Scientist: The target is a DUF2383 domain-containing protein from Methylococcaceae.

Target sequence: MLNINKIEKLLKNEMAAAETYHQALEKFEEEAQGSEISSLQPIYEEHTEAVSELQEKIQQLGGMPPSGSGLWGSWSEALMGGAKLIGKDAMLNALLAGEKSGLDDYQDAAEDPDVPLEVSDLIKSKFMNSQQENIRVLNRLLQS

Starting minibinder: NDDAAEDAAADAADAGDVVEESDLRAGLELIRFFVTEAVKAVRRGSLTREQIREVIRIIRRFIREQERDYRRWREAQ

Backbone model:
């Protein structure tokens, strides 16, 4: 059988990422950090789009998309909550760690022969490129 | 609380999550990252005593979740 579980893991990762970016944006809005907001808002929207695309792929494969971010949602929420206490750079580094971990998971999925080729192509052509760019954006924000 | 633990276990089972070795490594890296950032903030003197207590509570939560994830991974082997 095809590895739908790996696709579900990717979906849960994207749900956790979207929630984490949402929390960071709320905090930056409270602190009037306009340059961070303008850089991070498109990344947040990108993750919500990825959630929709992965949900659709799971449904097309006859699976039941999970309704929540599961294991990593809980971890990401606690991590961002703690990072907010510490400060802006900790929040940006938490987002960066999430992007790097997600990219590793996409790379593993793209090389898994039990992941459908249609999904593997989407990962390689869109999702991995997006996360590499997100990493560059976050590194730039951390240097400013 | 036994009821809270039972509810958490039931929620995990309903989520259908399979813990993989990569999840365990990622959890350890997140703990390491968070502790590193917290130590930096303490050395800078940028945290109140209340905030330090909250950071410690979050670290304890991470350790408990990592232990639970490890047990689930091991039992699935």

Colleague: All structures and outcomes here come from comparing computed models, not from measurements.

Scientist: In the binder's helix 3, F62 rests against the target's W75, A78 and L79. What does F62M do?

Colleague: It is predicted to stabilize the complex and is carried forward. Methionine keeps the same partners, although the binder's E65 loses a hydrogen bond to target S74. A flexible hydrophobic chain probably fits this patch more easily than a rigid ring.

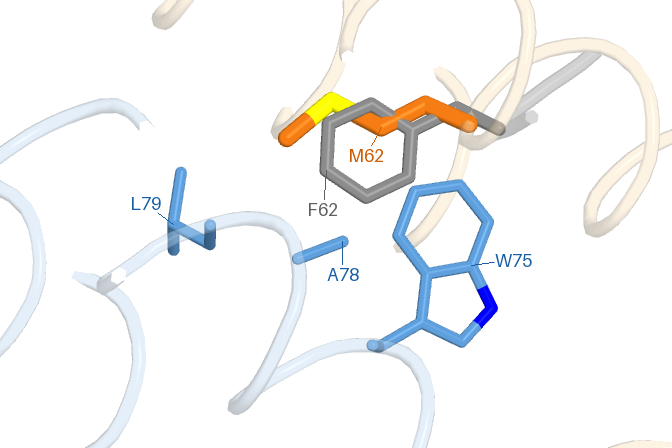
F62M, with the old side chain in gray, the new one in orange and target residues W75, A78 and L79 in blue. Here and below, any dashes link polar atoms that lie close in one sampled model; the text counts only contacts that most of the models share.

Scientist: What about S22F/F33Y in helix 2? S22 has no lasting contact with the target, while F33 lies against its L79, N93 and A94.

Colleague: The pair is predicted to be very harmful and is dropped. The binder cannot be placed reliably, so there are no new contacts to interpret, and neither substitution can be blamed alone.

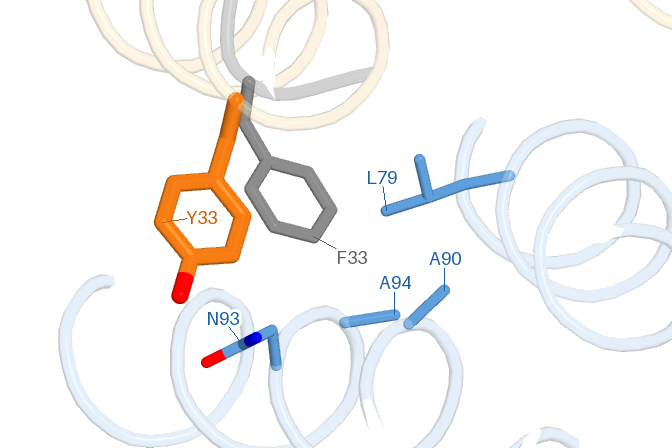
F33Y, shown with target residues L79, A90, N93 and A94.

Scientist: L30, also in helix 2, touches the target's W72 and W75. How does L30R fare?

Colleague: This variant is predicted to destabilize the complex severely, so leucine stays. No dependable binding arrangement emerges. With the neighbouring binder side chains as they are, a long, charged residue may be hard to accommodate.

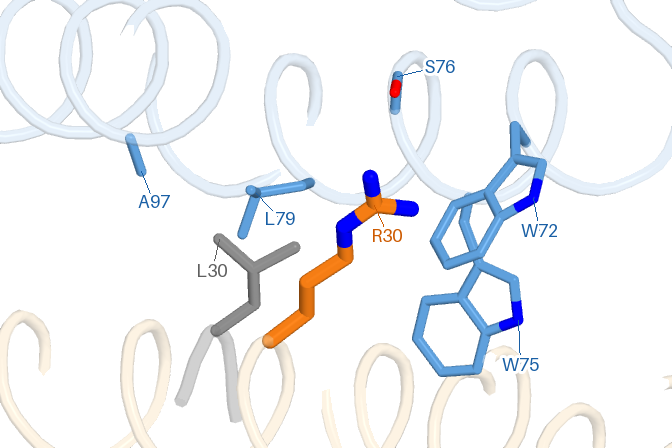
L30R, shown with target residues W72, W75, S76, L79 and A97.

Scientist: In helix 3, I58 covers target G82, and R61 touches target A78 and forms a salt bridge with E77. What happens with I58Q/R61Q?

Colleague: It is predicted to be harmful and is set aside. Q58 still meets G82 and hydrogen-bonds to the backbone of A78, but Q61 loses touch with the target. The salt bridges from binder E20 and D23 to target K9 also disappear. The lost charge pairing may outweigh the new hydrogen bond.

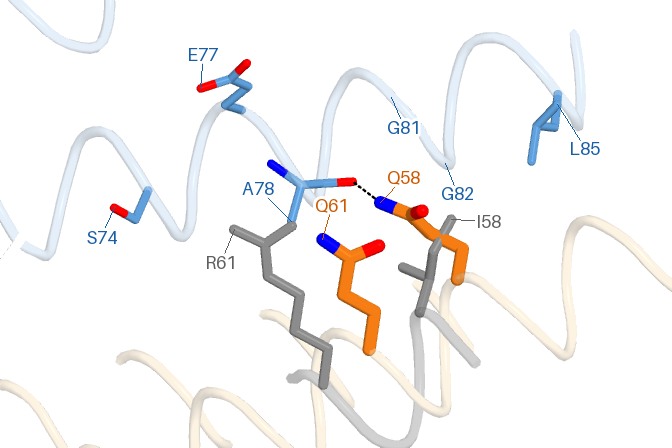
I58Q/R61Q, shown with target residues S74, E77, A78, G81, G82 and L85.

Scientist: And L47V? That leucine sits in a binder loop and only grazes the target's L85 and I86.

Colleague: The prediction is a less stable complex, so L47 remains. Valine brushes only L85. Elsewhere, binder L30 loses target W75, while binder D14 and D23 gain hydrogen bonds to target S74 and W72. These mixed shifts don't clearly explain the result.

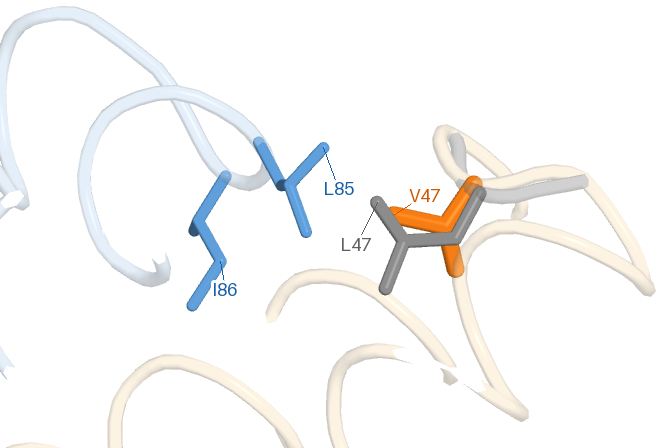
L47V, shown with target residues L85 and I86.

Scientist: D23 in helix 2 pairs with the target's K9 and leans on its L71 and W72. What comes of D23P?

Colleague: It is predicted to be strongly destabilizing and is not kept. The binder's position becomes uncertain. Proline removes the negative charge and cannot donate a backbone hydrogen bond, so it could both cost the salt bridge and disturb the helix.

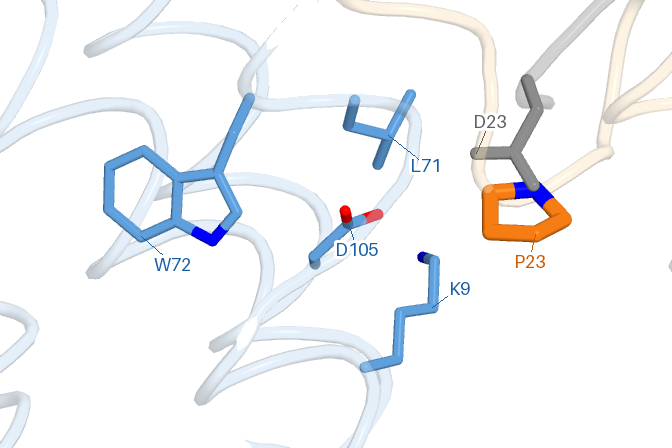
D23P, shown with target residues K9, L71, W72 and D105.

Scientist: A turn further along, A26 sits against target W72. What does A26F do?

Colleague: It is predicted to be harmful, and alanine stays. The ring reaches target S101 as well as W72, but binder L30 loses W72, and the salt bridges of binder E20 and R61 break. The extra bulk probably displaces neighbouring contacts.

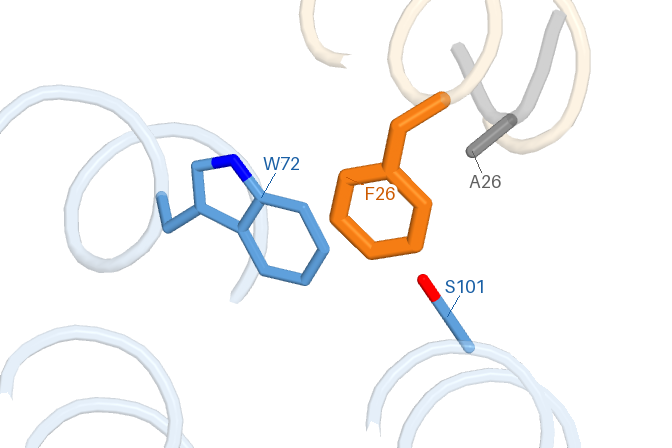
A26F, shown with target residues W72 and S101.

Scientist: Back to R61, with its salt bridge to target E77 and its contact with A78. How does R61A compare with the best design so far?

Colleague: It is predicted to destabilize the complex, so arginine is retained. Alanine no longer engages the target, and binder M62 also loses A78. New contacts elsewhere, such as binder Q51 with target L85, apparently don't compensate. This suggests that arginine's reach and charge matter here.

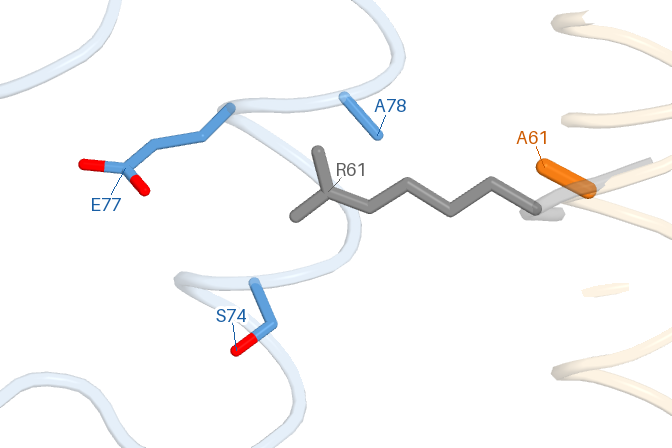
R61A, shown with target residues S74, E77 and A78.

Scientist: D14 in helix 1 touches target G70 and L71, and I58 lies over target G82. What about D14A/I58T?

Colleague: The pair is predicted to be harmless but brings no gain, and it is not adopted. A14 keeps L71, while T58 only skims target A78 and G82. Hydrogen bonds from binder D23 to target W72 and from binder E65 to target S74 appear, perhaps offsetting the reduced packing.

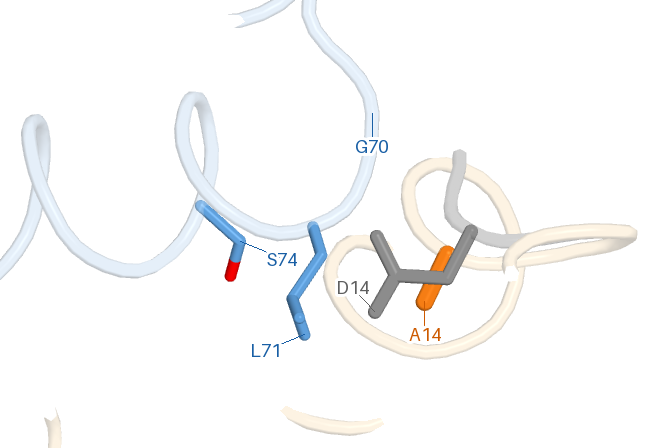
D14A, shown with target residues G70, L71 and S74.

Scientist: In helix 3, E65 rests on target W75 and D69 hydrogen-bonds to it. What is the effect of E65Q/D69L?

Colleague: Predicted stability is about the same, so the best design so far stands. Q65 stays on W75, and L69 trades the hydrogen bond for nonpolar contact with target L71 and W75. The exchange may be roughly even.

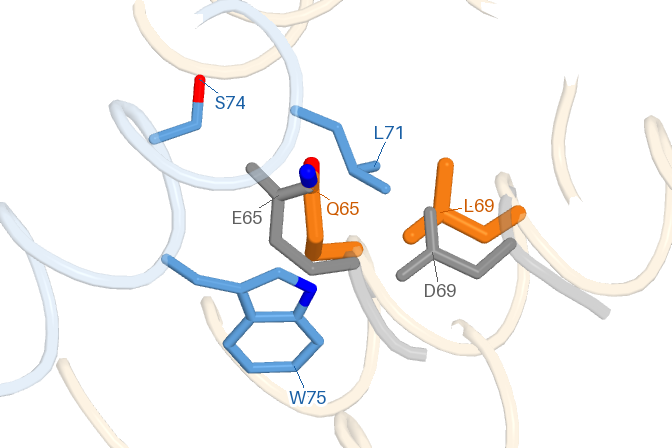
E65Q/D69L, shown with target residues L71, S74 and W75.

Scientist: And E65L alone, replacing that same glutamate beside target W75?

Colleague: That is predicted to stabilize the complex greatly, and it joins F62M in the best design so far. Leucine lies against both S74 and W75 of the target. The tryptophan's broad ring likely favors a hydrophobic neighbour over a carboxylate, which is costly to withdraw from water.

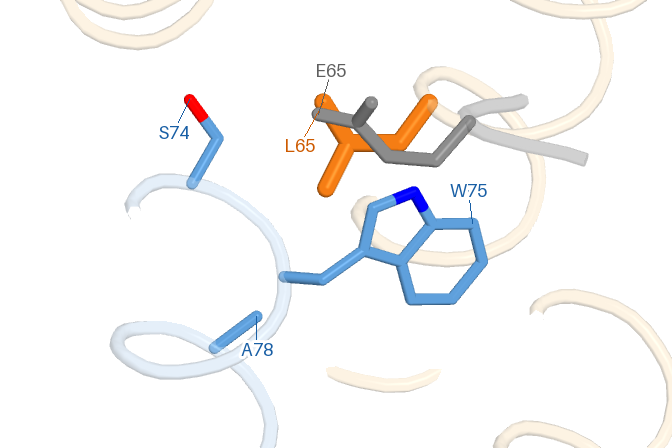
E65L, shown with target residues S74, W75 and A78.

Scientist: Binder L30 still touches target W72 and W75. How does L30V do?

Colleague: It is predicted to be helpful and is carried forward. Valine keeps both tryptophans and adds target L79. Binder E37 gains contact with target A90, though binder D23 no longer packs against W72. The shorter side chain may let helix 2 settle more comfortably.

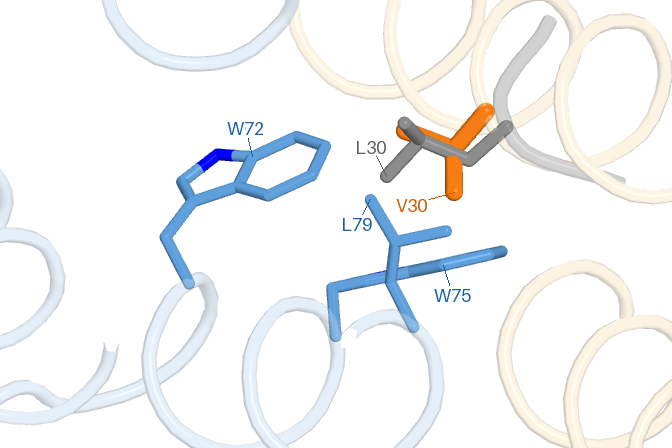
L30V, shown with target residues W72, W75 and L79.

Scientist: Further along helix 2, A41 only just reaches target I86. What happens with A41F?

Colleague: A large loss of stability is predicted, so alanine stays. The ring does pack against I86, and binder Q51 hydrogen-bonds to the backbone of target L85, while binder E37 loses target A90. Crowding is possible, but the contacts don't account for so large an effect.

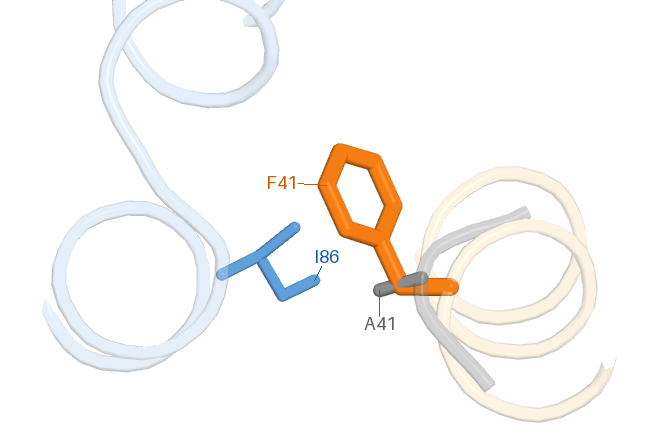
A41F, shown with target residue I86.

Scientist: M62 in helix 3 sits on the target's W75, A78 and L79. What about M62R?

Colleague: It is predicted to be very harmful, and methionine is kept. Arginine holds only A78, and binder D17 loses its salt bridge to target K12. A charged group seems poorly suited to a hydrophobic patch that accepts phenylalanine or methionine.

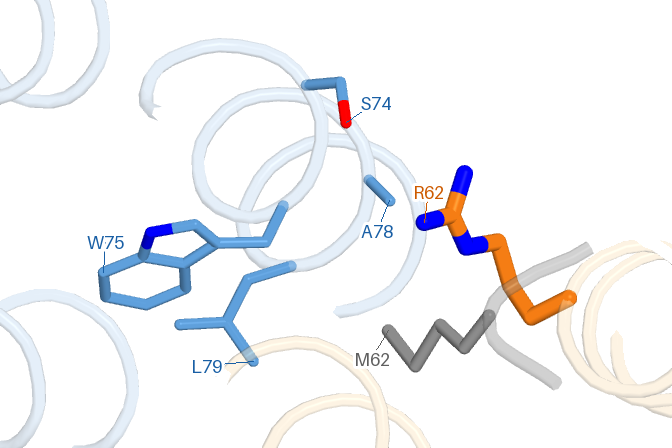
M62R, shown with target residues S74, W75, A78 and L79.

Scientist: In helix 2, V30 contacts target W72, W75 and L79, and F33 contacts target L79, N93 and A94. How does V30R/F33V fare?

Colleague: The pair is predicted to stabilize the complex, and both substitutions are kept. R30 retains valine's partners and adds a hydrogen bond to target S101, while V33 touches only N93. The gain comes even though binder E20 and D23 now sit near like charges, target D108 and D105.

Scientist: Why does arginine behave so differently from when it replaces L30 alone?

Colleague: Perhaps shrinking residue 33, a helical turn away, gives it room to lay its nonpolar stem along the tryptophans and bring its tip to S101. That is an inference, since F33V never appears alone and this variant also carries E65L.

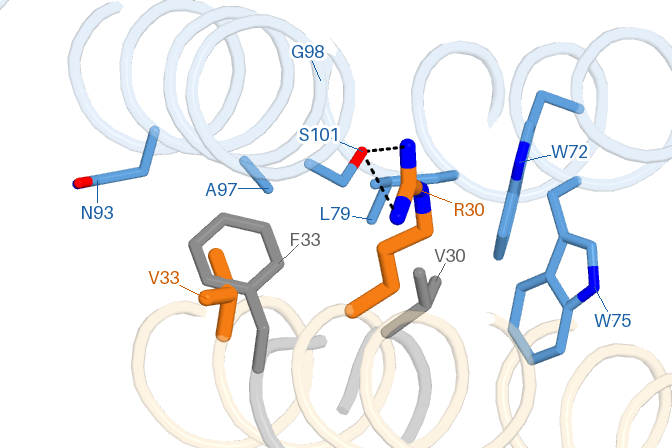
V30R/F33V, shown with target residues W72, W75, L79, N93, A97, G98 and S101.

Scientist: D17, in a binder loop, forms a salt bridge with target K12, touches G70 and hydrogen-bonds to the backbone of L71. What does D17F do?

Colleague: It is predicted to be harmful and is dropped. Phenylalanine keeps only G70, and binder E20 loses its salt bridge to target K9. Some packing appears, such as binder V19 against target L71, but it probably cannot replace aspartate's polar interactions.

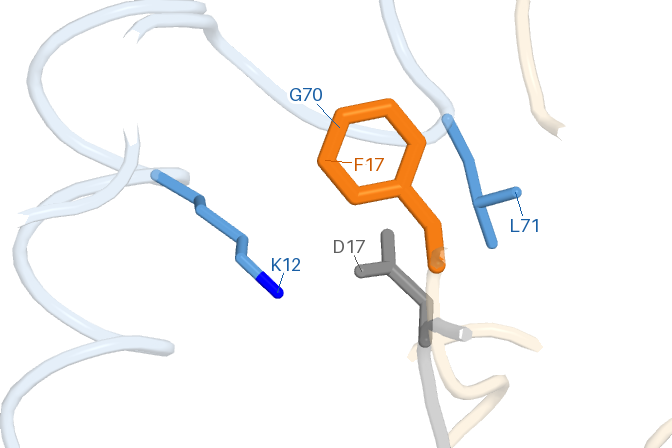
D17F, shown with target residues K12, G70 and L71.

Scientist: Which variant ranks highest overall?

Colleague: The one with L30R/F33V/F62M/E65L relative to the starting binder, predicted to form a far more stable complex, with a confidently modelled interface.

Final sequence: NDDAAEDAAADAADAGDVVEESDLRAGLERIRVFVTEAVKAVRRGSLTREQIREVIRIIRRMIRLQERDYRRWREAQ

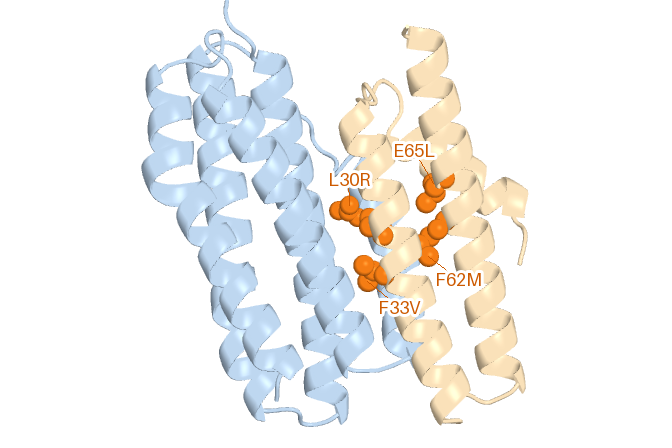
The whole final complex, with the target in pale blue, the binder in pale orange and the side chains changed by L30R/F33V/F62M/E65L as orange spheres.

Scientist: So what does this target want from a binder?

Colleague: The predictions favor well-fitted nonpolar packing around the target's W72, W75 and L79. On the binder, that means flexible methionine at 62, leucine at 65, and at 30 either valine or, better, arginine together with valine at 33. Binder I31 and F34 extend this surface in the model, though neither is varied.

Around it, they favor complementary charges: acidic binder residues at 17, facing target K12, and at 20 and 23, facing target K9, plus arginine at 61 for target E77. The paired substitutions D14A/I58T and E65Q/D69L are tolerated.

They disfavor bulky rings in place of the binder's alanines at 26 and 41, arginine at 62, proline at 23, valine at 47, the S22F/F33Y pair, and giving up the salt bridges at 17 or 61. Arginine at 30 is also disfavored in the variant that still has F33 and E65, so a side chain is best judged together with the rest of its interface.